# Side-chain swaps in a minibinder for TrmB

The starting design is an 85-residue helical minibinder, modelled lying along a helix of its target, the sugar-specific transcriptional regulator TrmB.

Target sequence: MGSEVFQKVIRQNEVLISLLGRIAFTEDKVREIVTKNKRVDLRVKYIEGYNACDGNKTITEIAKIIGVDTSTASPIFNDWEDIGIIYESHKKGTRARYYRKIFPI

Starting design: MSSLKEFEEFEKSFPKIASSDEEFEKLAKKIKKNEAVREALKILNYPEEKFELYLKISSKAENPLEAFSKFLDELIEMAEKVLSQ

A model of the two together, with the target as the first chain:
């Protein structure tokens, strides 16, 4: 084992998720999922929040971008993860959870 | 944080997975939980029983992390082929 193999696996996982996302979803479909059943005045903010998911922001930080509290954002992120349009990006041994979009919309 | 320190922290978080069957099973559960990976196995028509067998065999491999890396390469190649059509 070694850090080189671990780093390769991380990159492989990210590449695979990106490729599979492009097979399974279109930009229009992901945009529809992100904005469905949201207040019209918040739809743009939800798109901005989704696109801000770069693996370096917590749910709390994304919630601020959208303009909702974390308790509102958390179940939405669970739904997005279950659908497969975001995935958890692991960082050093922090308790914080970070998320990455499959592709920008 | 320096790139060397960052690598050392990543190694700490992963060595248990590479060095024991129990920790590798924890990683396998996490990967199975990733909906994009699960959907891709379906899209690529990769048999679930073959994937489960791979997970069991790789836990006994001399380097389970490297075995997993080769599996990911296989999936990446399959996905690239689909997209190039």

Binder helix 5 supplies most of the interface, running from L65, beside target V5, F6 and V9, to L83, beside target L19, R22 and I23. Along the way, binder S69 and D73 hydrogen-bond to target Q12. Binder helix 3 rests against target I17, L20, I23, D82 and I83.

All structures here are computed, and every verdict on binding is a prediction from a modelled interface, not a measurement. Each candidate makes one or more swaps in the template, the best binder so far, and is compared with it.

## Candidate 1: E39->Y

What does E39->Y do to complex formation with the target?

Result: Complex formation is predicted to be disfavoured. E39, in binder helix 3, only grazes target A24. With tyrosine there, the binder has no reliable pose. The ring may be too bulky, though so faint an original contact explains little. The starting design remains the template.

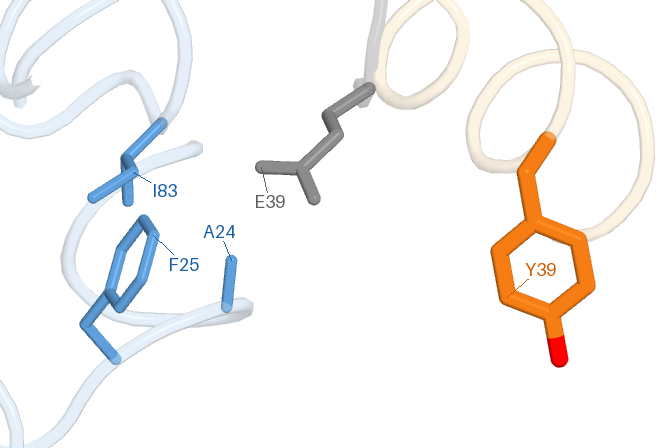
E39->Y overlaid on the earlier pose near target A24, F25 and I83, with the old side chain gray, the new one orange and target residues blue. In every panel, a dashed line is a polar contact in that particular model; a bond that most other predictions lack is treated as absent in the text.

## Candidate 2: V82->K

Would the V82->K variant be a stronger or a weaker binder?

Result: Stronger, the prediction suggests. Valine and lysine both lean on target I23 from helix 5. Binder L44 now reaches I23 too, while binder L65 loses target V9. Lysine's hydrocarbon stem can plausibly cover a nonpolar neighbour while its charge stays in water. K82 joins the template.

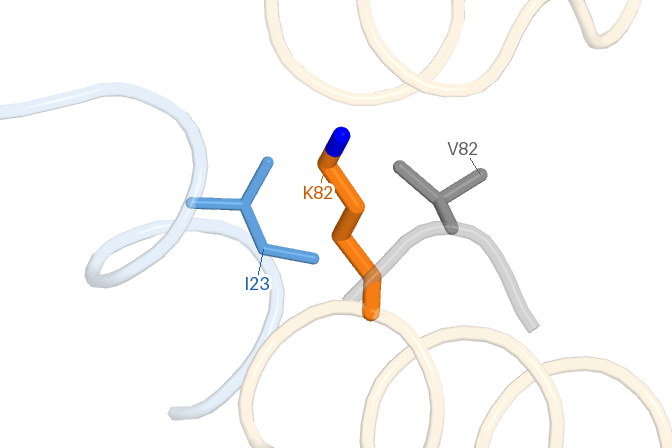
V82->K beside target I23.

## Candidate 3: L44->Q and L65->I

Could you say whether L44->Q with L65->I is favourable for binding?

Result: No, it is predicted to be highly unfavourable. In the template, L44 in helix 3 meets target I23, and L65 in helix 5 meets target F6. The candidate finds no dependable placement. Glutamine makes a greasy contact polar and isoleucine branches closer to the backbone, so either could be responsible. Both leucines stay.

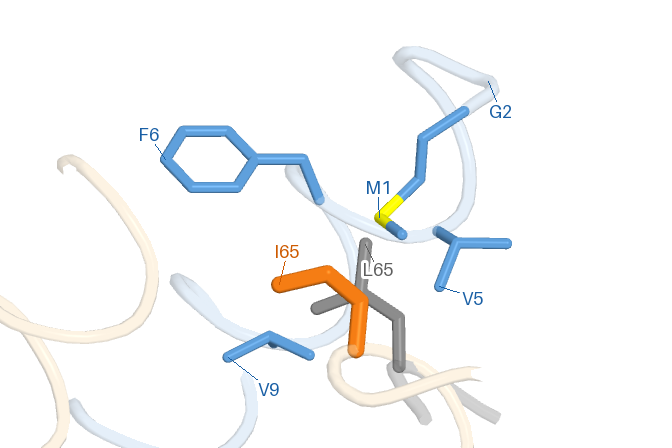
L65->I near target V5, F6 and V9.

## Candidate 4: E39->Y with K82 in place

True or false: in the current template, E39->Y would favour binding.

Result: False; it is predicted to disfavour binding. Here E39 sits against target A24, which tyrosine merely brushes, and binder L44 loses target I23. The ring seems to loosen the fit of helix 3 without adding useful contact. E39 stays.

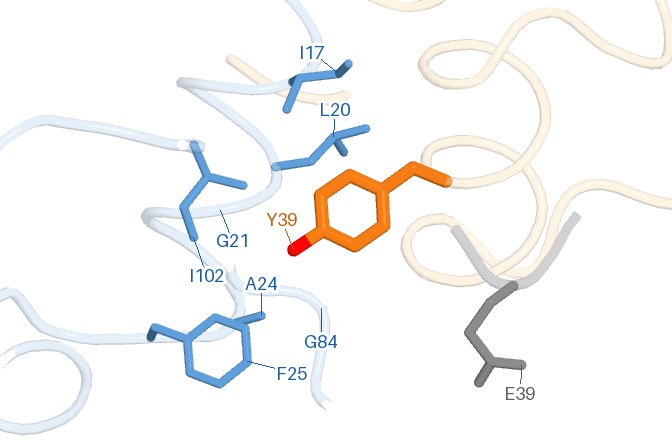
E39->Y near target L20, A24 and F25, with the old binder overlaid on the new pose.

## Candidate 5: L75->F

Is L75->F an upgrade?

Result: No, it is a steep predicted downgrade. L75, in helix 5, lies against target L16, and phenylalanine leaves the binding pose uncertain. Both side chains are hydrophobic, so the likely problem is fitting a broad, rigid ring into a leucine's space. L75 stays.

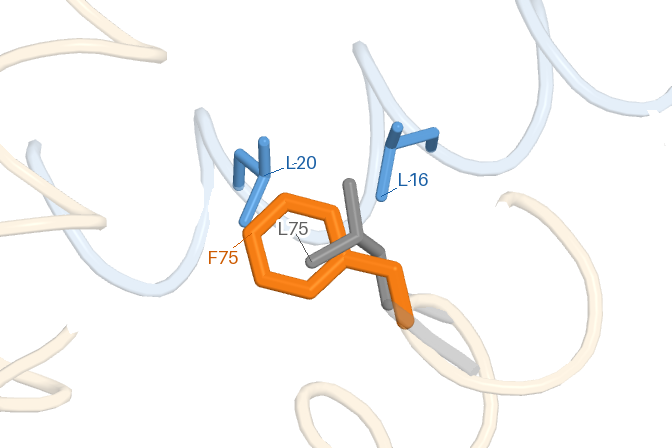
L75->F near target L16 and L20.

## Candidate 6: I31->L

Predict the effect of I31->L on complex formation.

Result: Complex formation is predicted to be favoured. I31, in helix 2, touches target N13, whereas leucine reaches target L16 and I17. Binder L72 picks up N13, and binder E66 loses target V5. Moving the branch one carbon outward apparently brings this nonpolar side chain to nonpolar partners. L31 is carried forward.

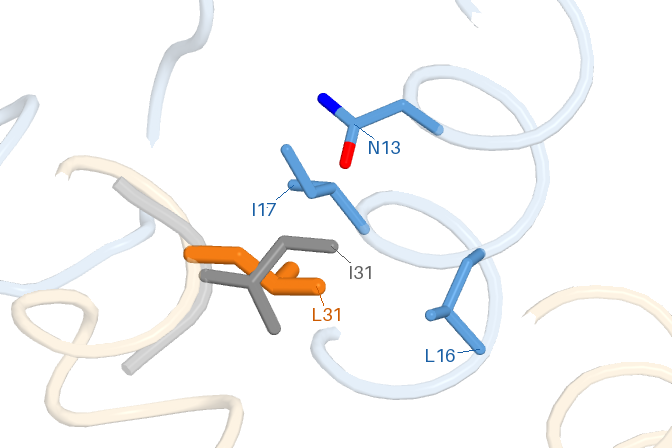
I31->L near target N13, L16 and I17.

## Candidate 7: D73->L and A79->L

Would D73->L with A79->L make a stronger or a weaker binder?

Result: Much weaker, by prediction. In helix 5, D73 hydrogen-bonds to target Q12 and A79 sits against target L19. The candidate cannot be placed with confidence. Leucine cannot make that hydrogen bond, and it may crowd the alanine's space, but the two effects cannot be separated. Neither swap is kept.

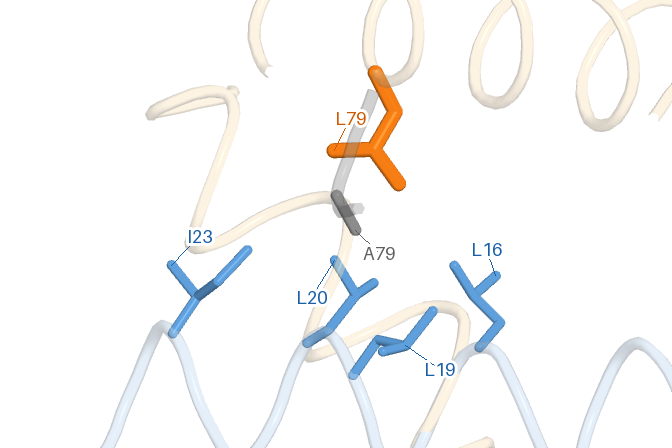
A79->L overlaid on the earlier pose near target L16, L19, L20 and I23.

## Candidate 8: L31->P

Is L31->P a favourable change for binding?

Result: No, it is predicted to be very unfavourable. Leucine's contacts with target L16 and I17 vanish, and proline finds no lasting partner. The binder shifts, and although its E66 regains target V5, salt bridges break from binder K30 to target E81 and from binder K33 to target D82. Proline lacks a backbone NH and probably distorts helix 2. L31 stays.

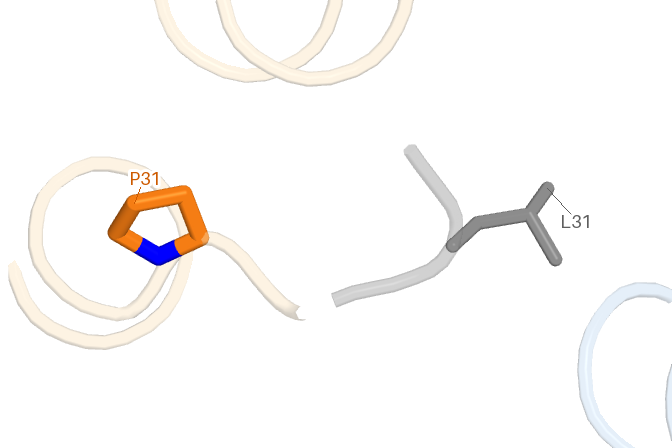
L31->P with the old binder overlaid on the new pose and no target residue near enough to draw.

## Candidate 9: E39->L

True or false: E39->L would favour binding.

Result: False; it is predicted to disfavour binding strongly. Glutamate's contact with target A24 gives way to a glancing one between leucine and target L20, while binder E66 gains target V5. As with tyrosine, a more hydrophobic side chain sits less well against A24, though the contacts do not account for so large a drop. E39 stays.

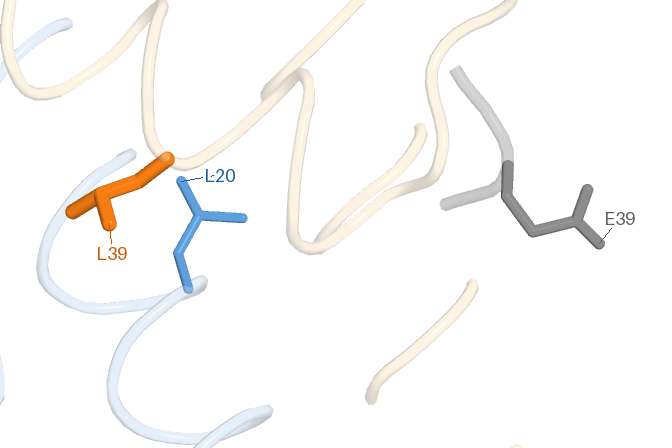
E39->L near target L20, with the old binder overlaid on the new pose.

## Candidate 10: L83->D

Is L83->D an upgrade?

Result: No, the prediction is a major downgrade. L83, at the end of helix 5, nestles among target L19, R22 and I23. With aspartate, no convincing pose emerges. A negative charge might seem to suit R22, but the short, polar side chain probably cannot replace leucine's cover of L19 and I23. L83 stays.

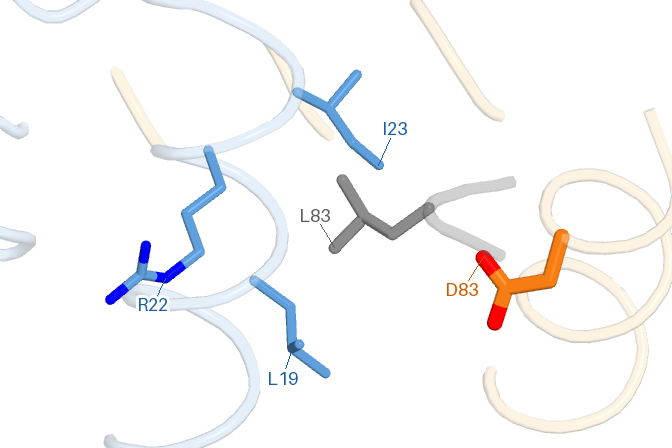
L83->D overlaid on the earlier pose near target L19, R22 and I23.

## Candidate 11: E66->R and S69->D

How do E66->R and S69->D together affect complex formation?

Result: Complex formation is predicted to be strongly disfavoured. In helix 5, E66 skims target V5, while arginine holds no stable contact. Aspartate forms a salt bridge with target K8 but gives up serine's hydrogen bonds to target Q12. That may be a poor trade, although the arginine could also contribute. The template is unchanged.

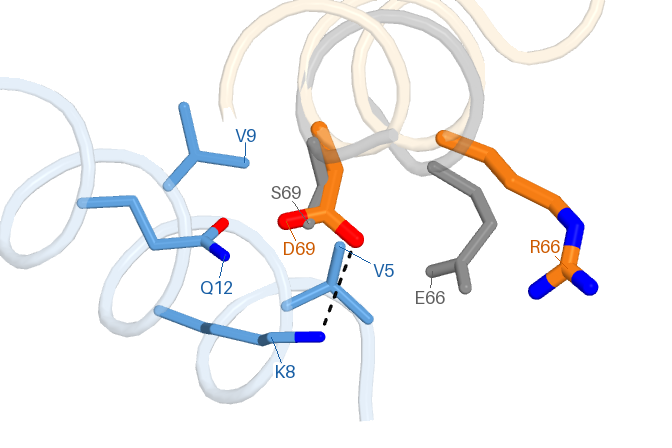
S69->D and E66->R near target V5, K8, V9 and Q12.

## Candidate 12: N34->H and A36->V

Would N34->H with A36->V bind more strongly or more weakly?

Result: Far more weakly, the model suggests. Binder loop residue N34 lightly touches target I17 and E81 through G84; histidine settles against E81. A36, in helix 3, tucks against target F25 and G84 and shares a backbone hydrogen bond with target I83; valine meets target L16 and I17 instead. Binder K30, V37 and E39 also lose contacts. Valine may be too large for alanine's niche, but it is not tested alone. Both swaps are dropped.

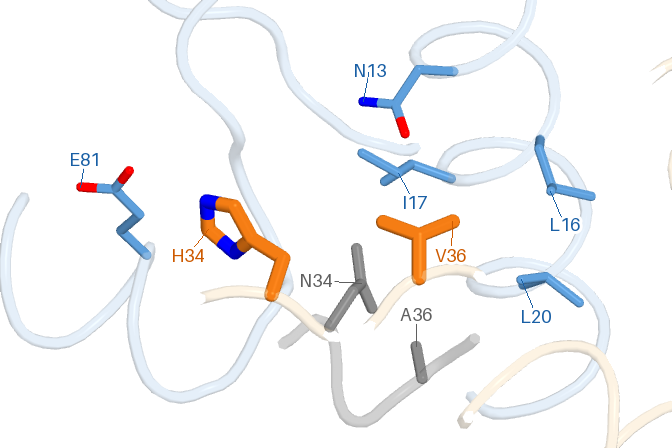
A36->V and N34->H near target L16, I17 and E81, with the old binder overlaid on the new pose.

## Candidate 13: K33->E

Would you call K33->E favourable for binding?

Result: It is predicted to be about neutral. K33, in helix 2, forms a salt bridge with target D82, which glutamate hardly touches. Tolerance of a charge reversal suggests that this pair contributes little, perhaps because water screens it. The template keeps K33.

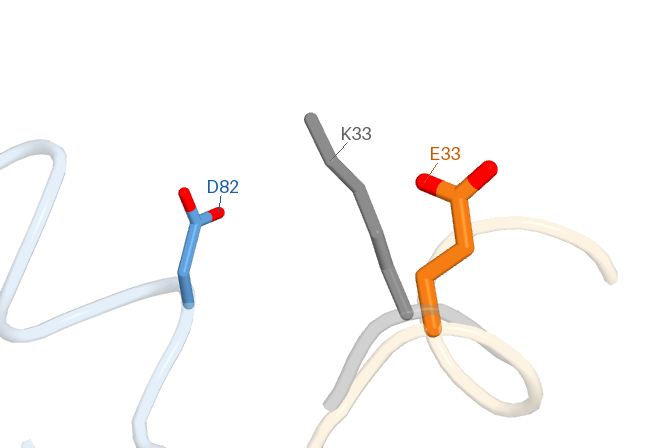
K33->E beside target D82.

## Candidate 14: L31->F

True or false: L31->F would favour binding.

Result: False; predicted binding is much poorer. Phenylalanine keeps leucine's contact with target L16 but misses target I17, and binder L72 loses target N13. Given the isoleucine and proline results, this site appears to depend on shape as well as hydrophobicity. L31 stays.

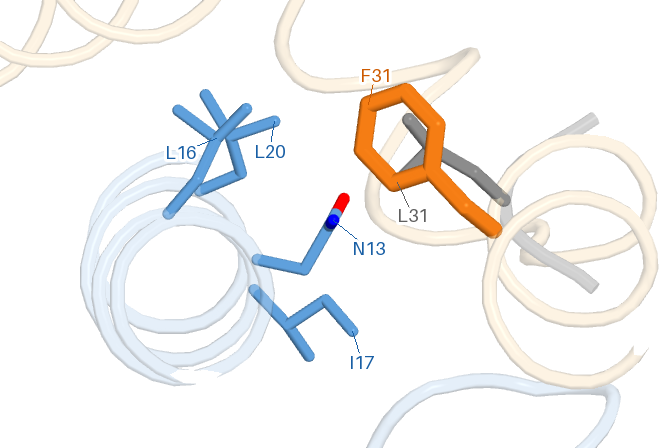
L31->F near target N13, L16, I17 and L20.

## Candidate 15: L83->F

Is L83->F an upgrade?

Result: No, it is a large predicted downgrade. Leucine fits against target L19, R22 and I23, whereas phenylalanine yields no trustworthy pose. Since both a small acid and a large aromatic fare badly, the site seems to need a nonpolar side chain of about leucine's size. L83 stays.

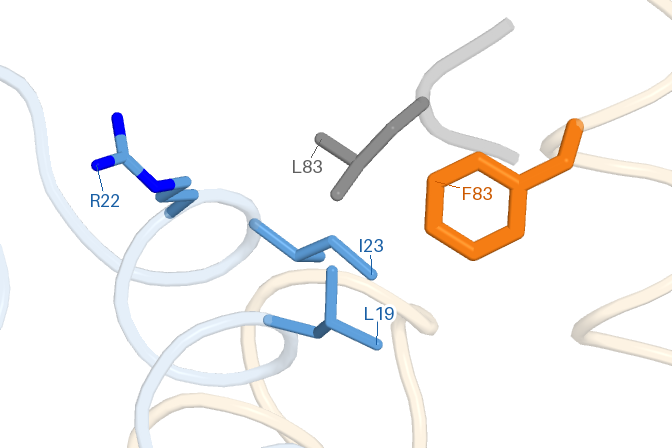
L83->F overlaid on the earlier pose near target L19, R22 and I23.

## Candidate 16: L31->H and S69->M

Predict the effect of L31->H with S69->M on complex formation.

Result: Complex formation is predicted to be heavily disfavoured. In the template, L31 covers target L16 and I17, and S69 hydrogen-bonds to target Q12. The candidate has no well-defined pose. A polar ring on a greasy patch could explain this, as could the loss of serine's hydroxyl. Neither swap is kept.

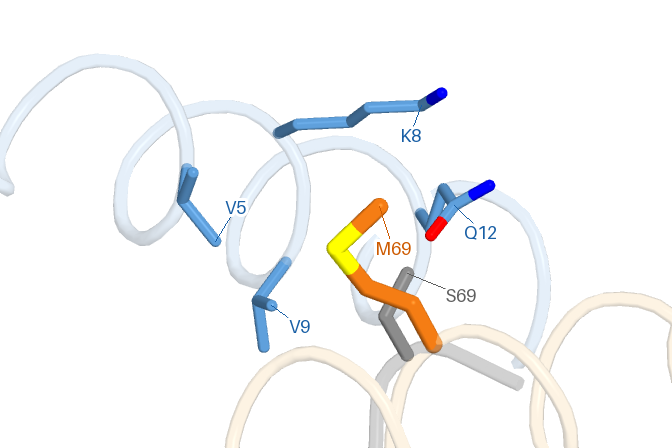
S69->M near target V5, K8, V9 and Q12.

## Candidate 17: L27->Q and E62->K

Would L27->Q with E62->K give a stronger or a weaker binder?

Result: Stronger, according to the prediction. L27, in helix 2, only brushes target V9, I10 and N13. Glutamine rests against all three and hydrogen-bonds to N13, including through a backbone atom. Binder loop position 62 has no persistent target contact before or after. Binder L31 takes over target N13 from binder L72, and binder E35 gains target D82, while binder K30 loses its salt bridge to target E81 and its proximity to like-charged target R97. Glutamine's amide is the likelier cause of the gain, but the swaps are not tested apart. Both enter the template.

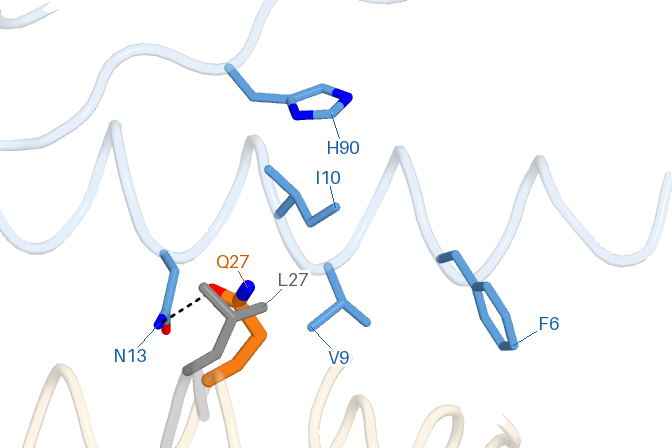
L27->Q near target V9, I10 and N13.

## Candidate 18: S20->W and L31->H

Could you say whether S20->W with L31->H is favourable for binding?

Result: No, it is predicted to be very unfavourable. In helix 2, tryptophan leans on target F6, which S20 scarcely reaches. Histidine hydrogen-bonds to target N13 and keeps target I17, but loses leucine's contact with target L16. Binder K30 regains its salt bridge to target E81, while binder Q27 loses target V9, I10 and the backbone hydrogen bond to N13. The new contacts apparently fail to repay these losses, which either swap could cause. The template stands.

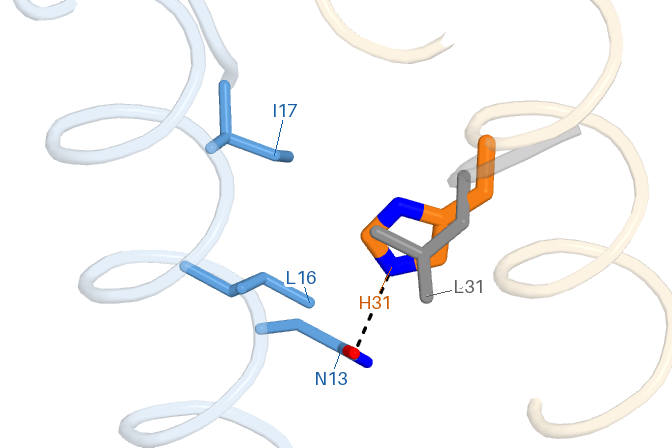
L31->H near target N13, L16 and I17.

## Candidate 19: E35->F and L65->W

True or false: E35->F with L65->W would favour binding.

Result: False; the pair is predicted to disfavour binding sharply. E35, in helix 3, lies against target D82 and I83, with a backbone hydrogen bond to D82. Phenylalanine instead meets target I17, G84, I86, Y87 and I102. At binder position 65, tryptophan keeps target F6 and V9 but loses V5. The pose moves, giving binder K5, F7 and A36 new contacts but costing binder Q27 target V9, I10 and its backbone hydrogen bond to N13. Either ring may force this rearrangement. Neither is kept.

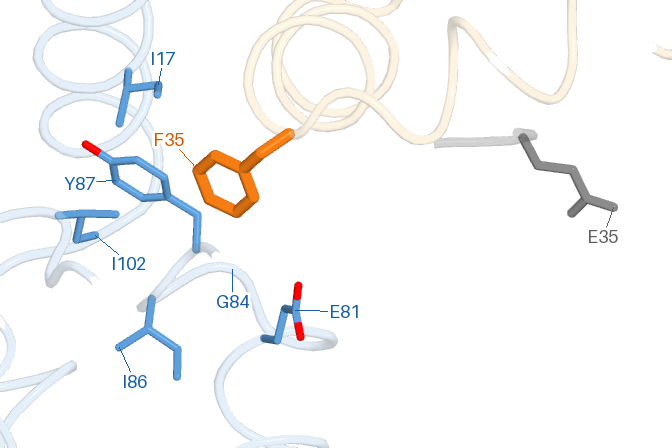
E35->F near target I17, G84, I86, Y87 and I102, with the old binder overlaid on the new pose.

## The final design

The best design is candidate 17, which carries L27->Q, I31->L, E62->K and V82->K. It is predicted to bind far better than the starting design, with a confidently modelled interface.

Final sequence: MSSLKEFEEFEKSFPKIASSDEEFEKQAKKLKKNEAVREALKILNYPEEKFELYLKISSKAKNPLEAFSKFLDELIEMAEKKLSQ

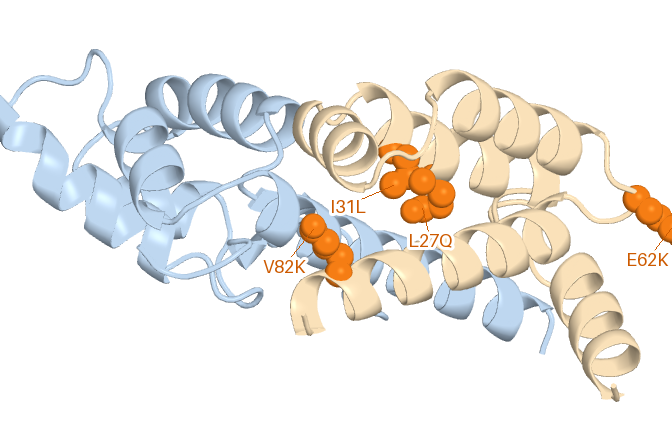
The final complex, with the target pale blue, the binder pale orange and side chains that differ from the start as orange spheres.

## What the target wants from a binder

The predictions favour closely fitted aliphatic side chains along the target's nonpolar helix face. Single swaps support leucine at binder 31 for target L16 and I17, at binder 75 for L16, and at binder 83 for L19 and I23. Lysine is preferred to valine at binder 82, and glutamate to tyrosine or leucine at binder 39.

Paired swaps give less certain support to hydrogen bonds from binder Q27 to target N13 and from binder S69 and D73 to target Q12. They also suggest keeping binder L44 and L65, the small A36 and A79, and the backbone pairing of binder E35 and A36 with target D82 and I83.

The predictions argue against aromatic rings in place of fitted leucines, proline within helix 2, and an acid at binder 83. Salt bridges look less important: losing the one from binder K33 changes little, and gaining one does not rescue a candidate that gives up packing or hydrogen bonds.